The target is the DUF2321 domain-containing protein from Paenibacillus.

Target sequence: MYQNKKTYDIAVVCLNGHLITNTLTSAPHEATRFCSDCGERNIAKCEHCGEPIRGATRVYMEGYTYQTPSFCHSCGHEFPWLTRKLEQADRLVDLIENLTEEERSVYKSDIRELIKDTPKATVAGISIKKLLIKTPQNIKDSLKDILVNVASEAVNKMLLG

Starting binder, a 94-residue minibinder: SSEEYKKYSKEFKKAAEKDDYKAVFKVLRAYGKVVIKKNTPEAFEEMLAFLKAMKEWVEKNVKNKKAREEQVQLLEEFYDVFKDMLKQLRKKLQ

This is the structural model for those sequences.
Amino acid sequence: MYQNKKTYDIAVVCLNGHLITNTLTSAPHEATRFCSDCGERNIAKCEHCGEPIRGATRVYMEGYTYQTPSFCHSCGHEFPWLTRKLEQADRLVDLIENLTEEERSVYKSDIRELIKDTPKATVAGISIKKLLIKTPQNIKDSLKDILVNVASEAVNKMLLG
Amino acid sequence: SSEEYKKYSKEFKKAAEKDDYKAVFKVLRAYGKVVIKKNTPEAFEEMLAFLKAMKEWVEKNVKNKKAREEQVQLLEEFYDVFKDMLKQLRKKLQ
Repeated sequence: MYQNKKTYDIAVVCLNGHLITNTLTSAPHEATRFCSDCGERNIAKCEHCGEPIRGATRVYMEGYTYQTPSFCHSCGHEFPWLTRKLEQADRLVDLIENLTEEERSVYKSDIRELIKDTPKATVAGISIKKLLIKTPQNIKDSLKDILVNVASEAVNKMLLG
Repeated sequence: SSEEYKKYSKEFKKAAEKDDYKAVFKVLRAYGKVVIKKNTPEAFEEMLAFLKAMKEWVEKNVKNKKAREEQVQLLEEFYDVFKDMLKQLRKKLQ
């Protein structure tokens, strides 16, 4: 079996998304069972399909910092730290007093569509821009920070530009 | 497109046609350094478009299966790296 084409090391990440190491294979001593930042347990595999979490790449560029993935490259399932970020976004939306229940539901659904970067993501981005007008600045800043971290480049440009 | 895009597209295709993995990697690193030096969202967006275009070109034009798969994989790795750097740049600009 042709296994020597693997170009990624393995990442170890806590359930809150803190990177423990992105070089599990080449430097296994860096791995720990629990996160020293938040105490959560660490994982090295997608919990849905078992595929190792992609770590360090052989592409080394000055200024590059490894970024933990939001979705498993093998099965597409969201990682727990994405799920937790989306739950936090939902709570922020729930804090906006000047929205109807329909607007809250649309806001939450649009955030998820934005992340998927499908044809629906363009409409979701436009809809979110309109809802951001009604969003208090402190909540808006927190939502934008979450969205920048998880949305595609094209959708980020539309939403944030 | 920019002069750099056209230049590196020619260099990439020349190296890729010869199944010269080292030359392919060198071209991608050279263009990557130009993009990093510019340090603008527009430059990173152009690099991402370049990487997608070269992946499509390799899939259609590189006949040797092993060379094609290796080059596609390298292009995908560069894409992931520059996508991450663009995200970080946008956070700094907030």

Every structure and binding effect described here is computed, not measured.

## Trial 1: Positions 48, 74 and 77

The parent sequence, meaning the best design so far, is here the starting binder. Its Glu77, on helix 4, hydrogen-bonds to the target's Thr7 and Thr57, forms a salt bridge with Arg58 and rests against Thr7, Tyr8 and Arg58. Leu48 on helix 3 grazes target Glu153, and Leu74 on helix 4 grazes Arg58 and Val59. What happens with Leu48Phe/Leu74Ile/Glu77His?

Result: The combination is computed to be unfavorable, so the parent sequence stays. The variant has no dependable predicted placement on the target, so its new contacts cannot be read, and the three mutations cannot be told apart.

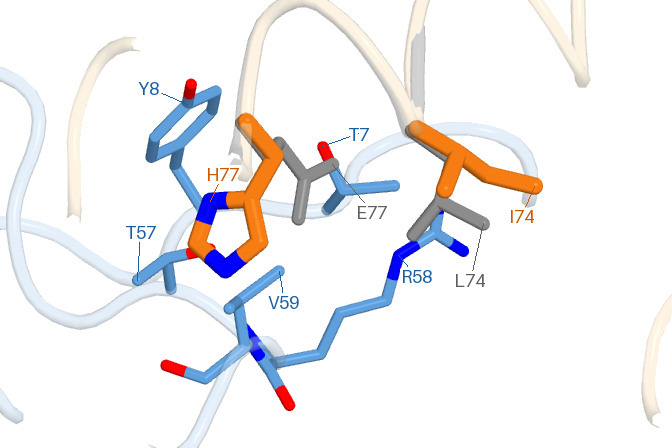
Glu77His and Leu74Ile laid onto the earlier design's pose, with the old side chains gray, the new ones orange and target residues Thr7, Tyr8, Thr57, Arg58 and Val59 blue. These views use one predicted model apiece and draw its polar contacts as dashes; the description keeps to bonds found in a majority of the models.

## Trial 2: Positions 81, 84 and 90

All three positions lie on helix 4. Val81 sits against the target's Val59, Met61 and Tyr64. Asp84 hydrogen-bonds to Tyr64 and also touches Gln67. Arg90 hydrogen-bonds to the backbone of Glu153 and lies along Lys157. Does Val81Ile/Asp84Thr/Arg90Asn help or hurt?

Result: Neither; the set is computed to be neutral and is not carried forward. Ile81 keeps Val81's neighbors and adds Thr57, while Thr84 keeps only Tyr64 and Asn90 only grazes Glu153. The extra nonpolar contact may offset the lost polar ones.

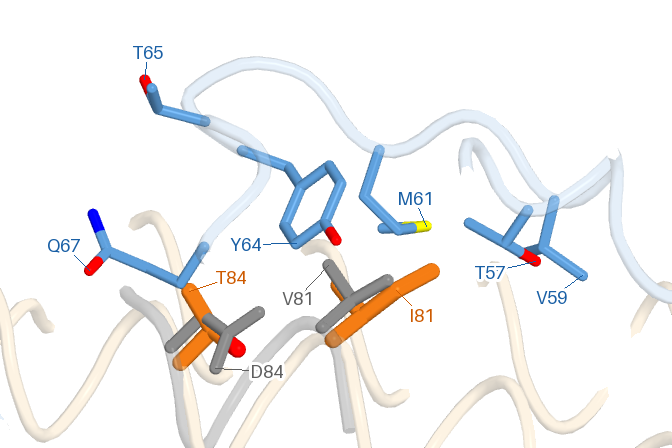
Val81Ile and Asp84Thr beside target residues Thr57, Val59, Met61, Tyr64, Thr65 and Gln67.

## Trial 3: Positions 69, 70 and 73

Further up helix 4, Gln73 hydrogen-bonds to the target's Thr7 and rests against it. Glu70 only brushes Arg58, and Glu69 has no steady contact. How does Glu69Arg/Glu70Arg/Gln73Met compare with the parent sequence?

Result: It is computed to be neutral, and the parent sequence is unchanged. Met73 merely grazes Thr7, Arg70 brushes Gln3 and Arg69 touches nothing steadily. Gln73's hydrogen bond therefore seems dispensable, at least in this combination.

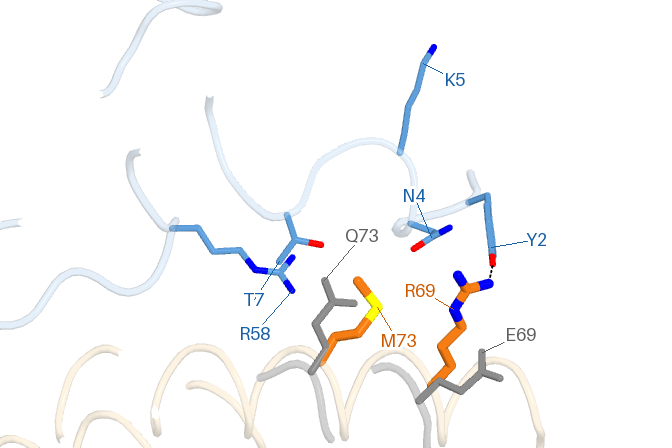
Gln73Met and Glu69Arg near target residues Tyr2, Asn4, Lys5, Thr7 and Arg58.

## Trial 4: Positions 33, 73 and 88

Gln73 again meets Thr7 in the parent sequence. At the other end of helix 4, Gln88 hydrogen-bonds to the target's Gln67 and sits against it. Lys33, on helix 2, grazes Met61. Would Lys33Met/Gln73Leu/Gln88Lys be an improvement?

Result: No: this set is computed to be unfavorable and is dropped. The variant's placement is too uncertain to show what replaces the old contacts, and the loss cannot be pinned on one mutation.

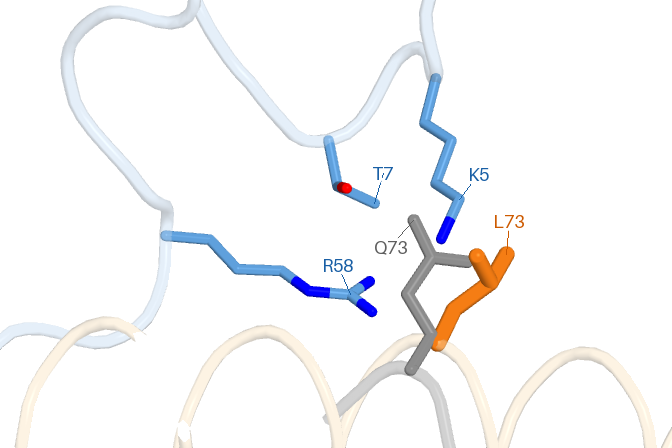
Gln73Leu near target residues Lys5, Thr7 and Arg58.

## Trial 5: Positions 29, 53 and 73

Arg29 on helix 2 hydrogen-bonds to the backbone of the target's Tyr60 and lies against Met61. Ala53 on helix 3 has no steady contact, and Gln73 holds Thr7 as before. What does Arg29Met/Ala53Glu/Gln73Asn do?

Result: The change is computed to be neutral, leaving the parent sequence in place. Met29 still rests against Met61, without the hydrogen bond; Asn73 moves to Lys5; Glu53 touches nothing. Nonpolar contact with Met61 may be enough at position 29.

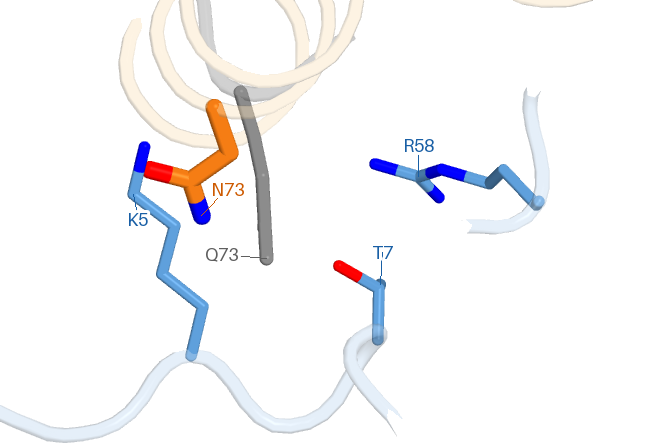
Gln73Asn near target residues Lys5, Thr7 and Arg58.

## Trial 6: Positions 78, 84 and 87

On helix 4, Phe78 sits against the target's Val59, Asp84 bonds to Tyr64 and touches Gln67, and Lys87 brushes Val148, Asn149 and Ala151. Is Phe78Tyr/Asp84Ile/Lys87Phe a gain?

Result: It is computed to be neutral, so nothing is carried forward. Tyr78 and Ile84 keep their neighbors, and Phe87 gains broad contact with Gln67, Asn149, Val150, Ala151 and Asn156. Elsewhere, Glu45 loses its salt bridge with Lys157 and Lys83 leaves Glu153. Those losses may cancel the new aromatic contact.

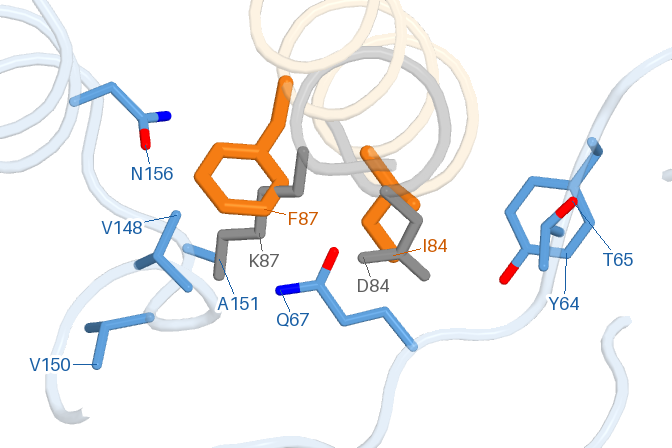
Lys87Phe and Asp84Ile beside target residues Tyr64, Thr65, Gln67, Val148, Val150, Ala151 and Asn156.

## Trial 7: Position 21

Tyr21, on helix 2, hydrogen-bonds to the target's Arg58. Tyr21Leu is a lone mutation that removes both the ring and the hydroxyl. Can the interface spare them?

Result: Yes. Tyr21Leu is computed to be favorable, and Leu21 joins the parent sequence. Leu21 makes no steady contact with the target, and Glu77 loses its bond to Thr57, so the contacts do not explain the gain. Perhaps this position simply suits a nonpolar side chain better than a polar hydroxyl.

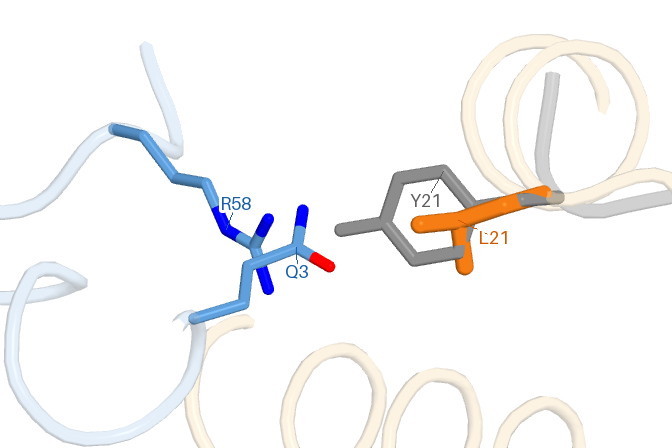
Tyr21Leu near target residues Gln3 and Arg58.

## Trial 8: Position 81

With Leu21 in place, Val81 rests against the target's Val59 and Tyr64. Val81Thr keeps a similar size but swaps a methyl group for a hydroxyl. Does that matter?

Result: It does; the mutation is computed to be unfavorable, and Val81 stays. Thr81 touches the same two residues, but no hydrogen-bond partner appears for its hydroxyl, a likely cost in nonpolar surroundings. Lys91 also loses its hydrogen bond to Asn149.

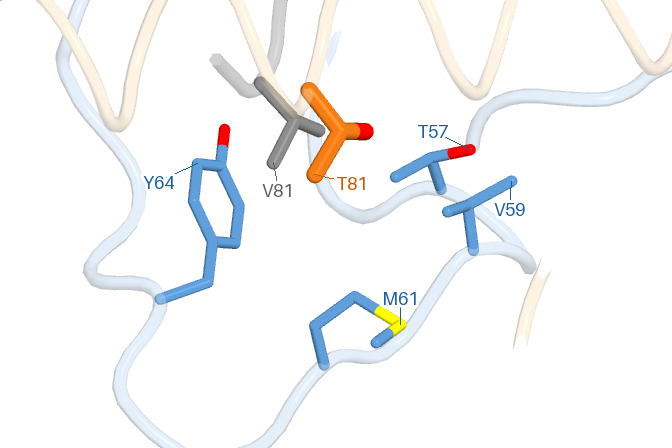
Val81Thr beside target residues Thr57, Val59, Met61 and Tyr64.

## Trial 9: Positions 77, 81 and 91

Glu77 still bonds to Thr7 and pairs with Arg58, and Val81 sits against Val59 and Tyr64. Lys91, near the end of helix 4, touches the target's Val148 and hydrogen-bonds to Asn149. How does Glu77Gln/Val81Thr/Lys91Phe fare?

Result: Together these are computed to be unfavorable, and the parent sequence holds. Gln77 gives up the salt bridge but hydrogen-bonds to the backbone of Arg58. Thr81 gains contact with Met61, though still no hydrogen bond, and Phe91 keeps only Val148. Thr81 may be part of the problem, as it is unfavorable alone in this parent.

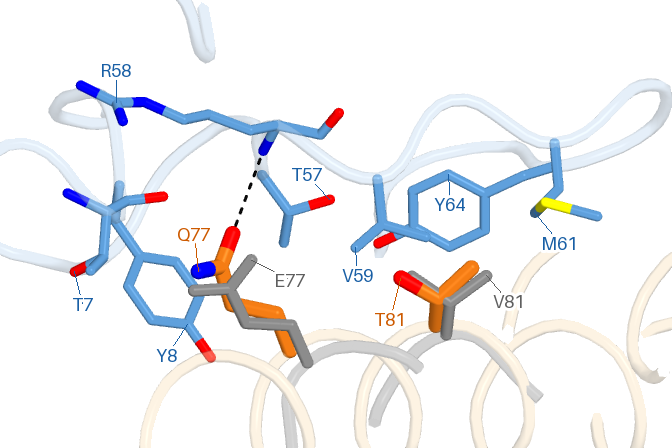
Glu77Gln and Val81Thr near target residues Thr7, Tyr8, Thr57, Arg58, Val59, Met61 and Tyr64.

## Trial 10: Positions 73, 77 and 84

In the parent sequence, Gln73 hydrogen-bonds to Thr7, Glu77 bonds to Thr7 and pairs with Arg58, and Asp84 bonds to Tyr64 while touching Gln67. Gln73Val/Glu77Gln/Asp84Ala removes two negative charges and shortens two side chains. Better or worse?

Result: The trio is computed to be favorable and becomes part of the parent sequence. Val73 rests against Thr7 and Tyr8. Gln77's side chain hydrogen-bonds to the backbone of Lys6 and Arg58, while its own backbone bonds to Tyr8. Ala84 keeps Tyr64 and Gln67, and nearby Glu76 gains a salt bridge with Arg54. A neutral amide at 77 may suit the exposed backbone there, but the gain belongs to all three mutations.

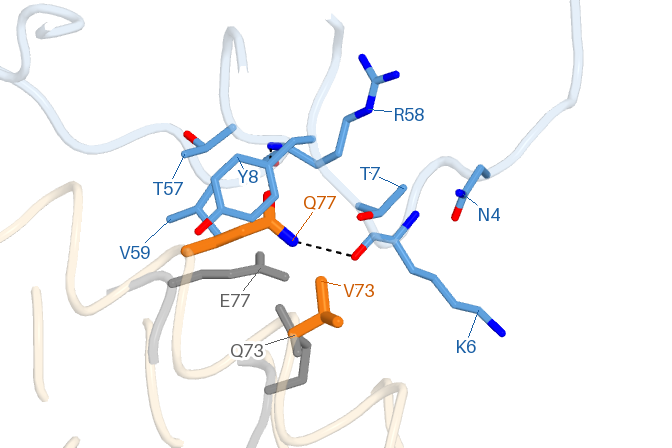
Glu77Gln and Gln73Val near target residues Asn4, Lys6, Thr7, Tyr8, Thr57, Arg58 and Val59.

## Trial 11: Positions 70, 83 and 84

Ala84 now sits against the target's Tyr64 and Gln67. Lys83 grazes Glu153, and Glu70 has no steady contact. What follows from Glu70Ile/Lys83Arg/Ala84Met?

Result: This set is computed to be strongly unfavorable and is rejected. Ile70 reaches Asn4, Arg83 touches nothing steadily, and Met84 keeps Ala84's neighbors. Glu45 loses its salt bridge with Lys157, and Gln77 its bond to the backbone of Lys6. Those losses may contribute, but no single mutation can be blamed.

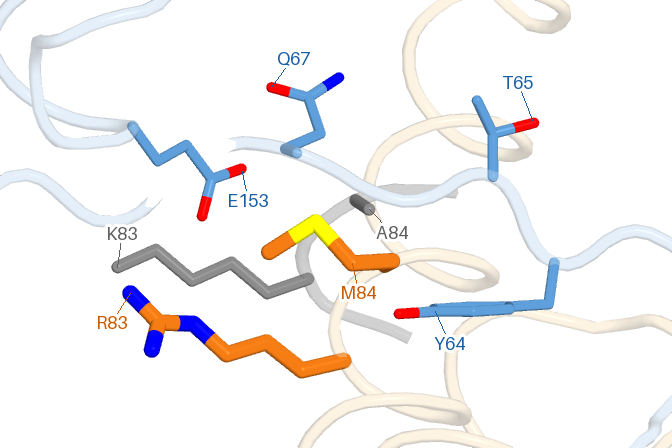
Ala84Met and Lys83Arg beside target residues Tyr64, Thr65, Gln67 and Glu153.

## Trial 12: Positions 36, 84 and 94

Ile36 on helix 2 packs against the target's Met61, Ala84 against Tyr64 and Gln67, and Gln94, in the tail loop, against Leu160. Does Ile36Phe/Ala84Met/Gln94Glu improve the fit?

Result: Far from it: the combination is computed to be strongly unfavorable, and the parent sequence stays. No reliable placement is predicted, so the new contacts are unknown. Met84 appears in both this set and the last, which raises suspicion without proving its role.

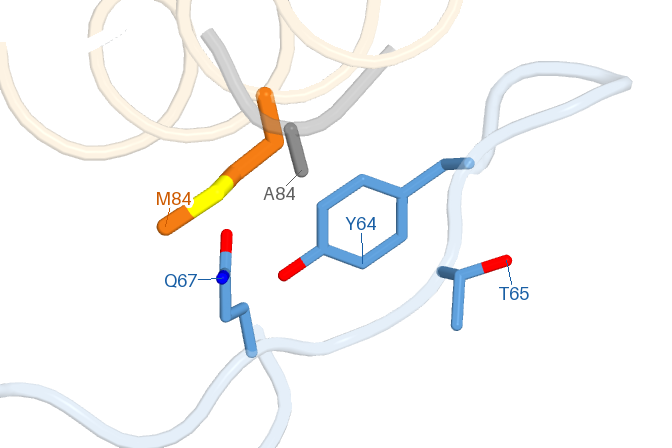
Ala84Met beside target residues Tyr64, Thr65 and Gln67.

## Trial 13: Positions 13, 15 and 77

Gln77 makes the hydrogen bonds described in trial 10 and touches Thr7, Tyr8, Thr57 and Val59. Lys13 and Ala15, on helix 1, have no steady target contact. Would Lys13Arg/Ala15Gln/Gln77Glu, which restores the acid at 77, be better?

Result: It is computed to be unfavorable, and Gln77 is kept. Glu77 regains its salt bridge with Arg58 and its bond to Thr7, but the hydrogen bonds to the backbone of Lys6 and Arg58 disappear, as does Glu76's salt bridge with Arg54. Since Arg13 and Gln15 touch nothing steadily, the change at 77 is the likeliest cause, though it is not isolated.

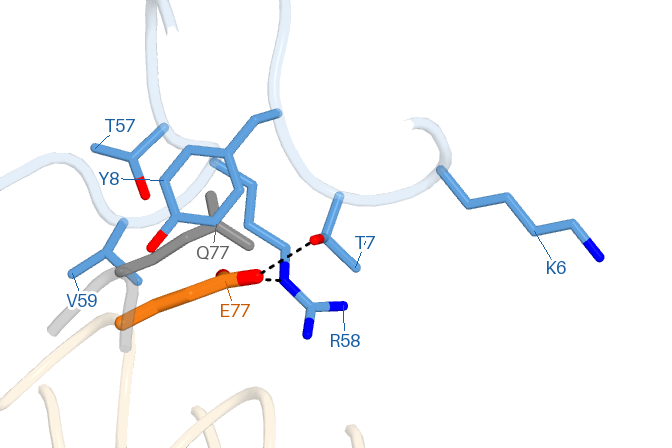
Gln77Glu near target residues Lys6, Thr7, Tyr8, Thr57, Arg58 and Val59.

## Trial 14: Positions 21, 81 and 91

Leu21 now touches the target's Lys6. Val81 sits among Thr57, Val59, Met61 and Tyr64, and Lys91 grazes Val148 and Leu160. How does Leu21Phe/Val81Thr/Lys91Phe perform against this parent sequence?

Result: The three together are computed to be favorable, and all are carried forward. Phe21 spreads over Tyr2, Lys5 and Lys6, and neighboring Lys22 and Phe25 also reach Tyr2. Thr81 now hydrogen-bonds to Thr57, and Phe91 rests against Val148 and Leu160. Added aromatic contact may drive the gain, with Thr81's hydroxyl finally satisfied, but the shares are unknown.

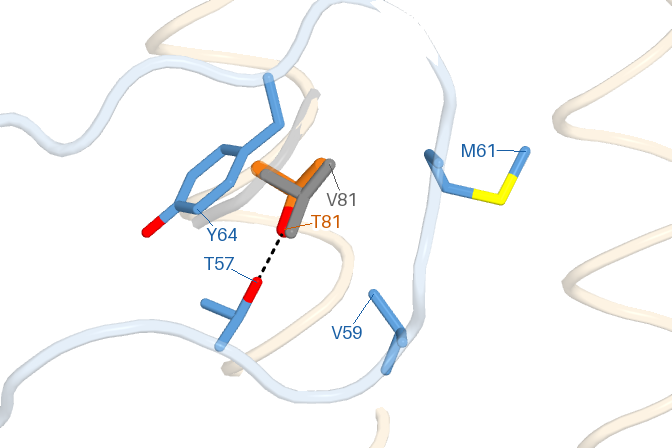
Val81Thr beside target residues Thr57, Val59, Met61 and Tyr64.

## Trial 15: Position 84

Ala84 still touches Tyr64 and Gln67. Ala84Leu, on its own, offers a larger nonpolar side chain at the same spot. Is there room for it?

Result: Apparently not. The mutation is computed to be strongly unfavorable, and Ala84 remains. No trustworthy placement is predicted, so the cause is not visible; crowding by the bulkier side chain is a reasonable inference.

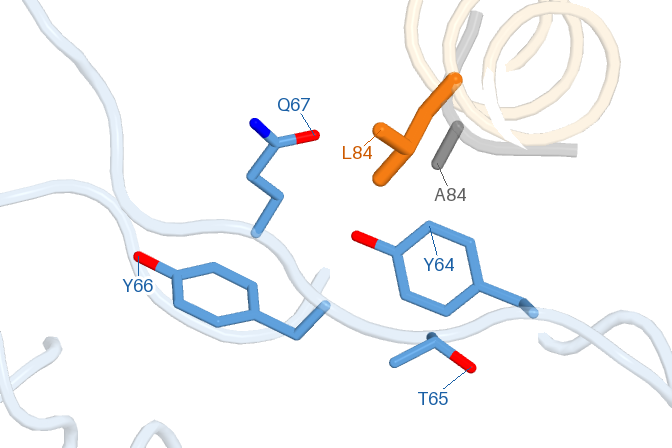
Ala84Leu beside target residues Tyr64, Thr65, Tyr66 and Gln67.

## Trial 16: Positions 9, 29 and 42

Arg29 lightly touches the target's Val59, Tyr60 and Met61. Ser9 on helix 1 and Glu42 on helix 3 have no steady contact. What is the effect of Ser9Ala/Arg29Glu/Glu42Ala?

Result: The set is computed to be unfavorable, so the parent sequence is retained. Glu29 grazes only Met61, Ala9 and Ala42 touch nothing steadily, and Phe21 loses Lys5 and Lys6. Reversing the charge at 29 may be what disturbs this region, though the mutations were not separated.

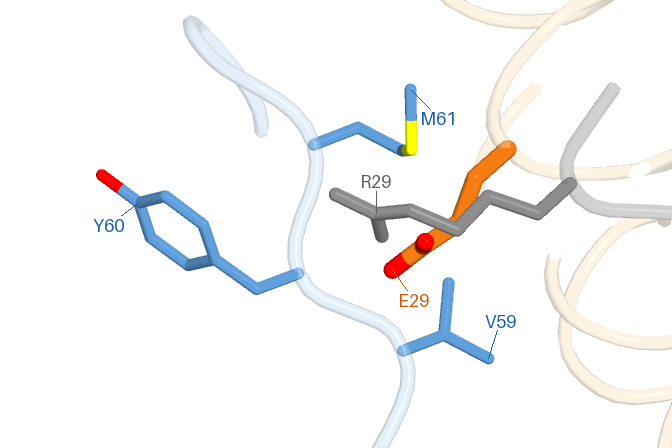
Arg29Glu near target residues Val59, Tyr60 and Met61.

## Trial 17: Positions 15, 22 and 46

Lys22, on helix 2, lies against the target's Tyr2. Ala15 on helix 1 and Glu46 on helix 3 have no steady contact. Does Ala15Gln/Lys22Asp/Glu46Asp shift the balance?

Result: Hardly; it is computed to be neutral and is not adopted. Asp22 just grazes Lys5, and Phe21 and Phe25 both leave Tyr2. Lys83 gains a salt bridge with Asp117, and Arg29 and Met85 settle against Met61, which may make up the difference.

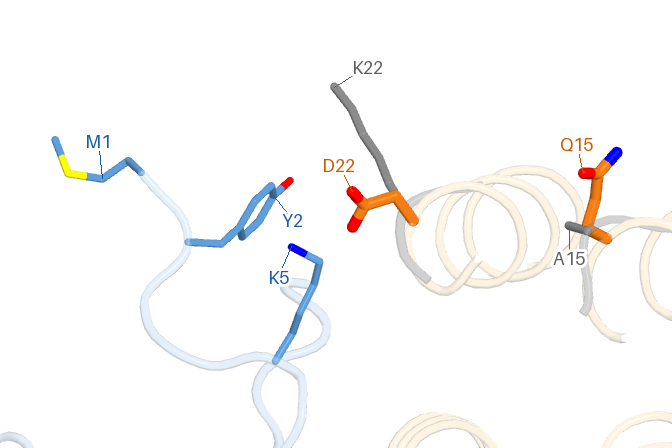
Lys22Asp and Ala15Gln near target residues Met1, Tyr2 and Lys5.

## Trial 18: Position 26

Lys26 on helix 2 barely meets the target's Tyr2. Lys26Ala trims it to a methyl group, with nothing else changed. Is so slight a contact expendable?

Result: No. The mutation is computed to be strongly unfavorable, and Lys26 stays. Ala26 touches nothing steadily, and Phe21 loses Tyr2, Lys5 and Lys6 altogether. Lys26's own contact is too small to explain this, so its effect may be indirect, through the placement of Phe21.

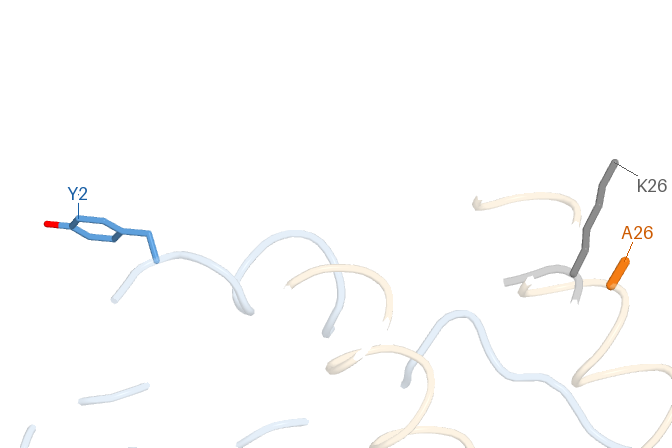
Lys26Ala near target residue Tyr2.

## The final sequence

The overall best is the parent sequence set in trial 14. It is computed to be far more favorable than the starting binder, and its interface is predicted with confidence. It differs by Tyr21Phe, Gln73Val, Glu77Gln, Val81Thr, Asp84Ala and Lys91Phe.

Final binder: SSEEYKKYSKEFKKAAEKDDFKAVFKVLRAYGKVVIKKNTPEAFEEMLAFLKAMKEWVEKNVKNKKAREEQVVLLEQFYDTFKAMLKQLRFKLQ

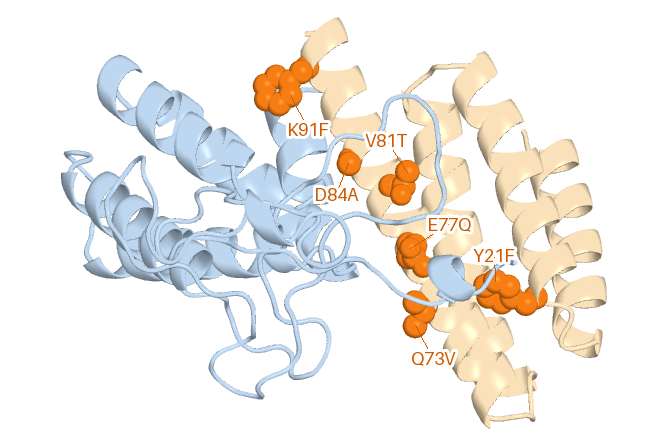
The whole final complex, with the target pale blue, the binder pale orange and the side chains that differ from the start shown as orange spheres.

## What this target wants from a binder

The predictions favor a binder whose helix 4 carries most of the interface, supported by helix 2.

On helix 2, position 21 favors a nonpolar side chain: Leu beats Tyr alone, and Phe, in a favorable set, covers Tyr2, Lys5 and Lys6. Keep Lys26, and avoid an acid at 29, where Met is tolerated.

On helix 4, position 77 appears to favor neutral Gln, which can hydrogen-bond to the target's backbone, although one set containing it fails. Val73 belongs to a favorable set. Position 81 depends on context: Thr is unfavorable alone in an earlier parent, yet works in a later set where it bonds to Thr57. Phe91 likewise appears in one unfavorable set and one favorable one, the latter resting on Val148 and Leu160.

Position 84 calls for the most care. Small Ala fits beside Tyr64 and Gln67; Leu is strongly unfavorable there, and both sets with Met are too. Ile is tolerated in an earlier set replacing Asp, so size alone may not be the full rule.

Around these positions, the final model keeps nonpolar contact with Val59 and Met61 through Phe78, Ile36 and Phe82, and places charged partners opposite the target's own: Glu76 with Arg54, Glu70 with Lys6, Glu45 with Lys157 and Arg90 with Glu153.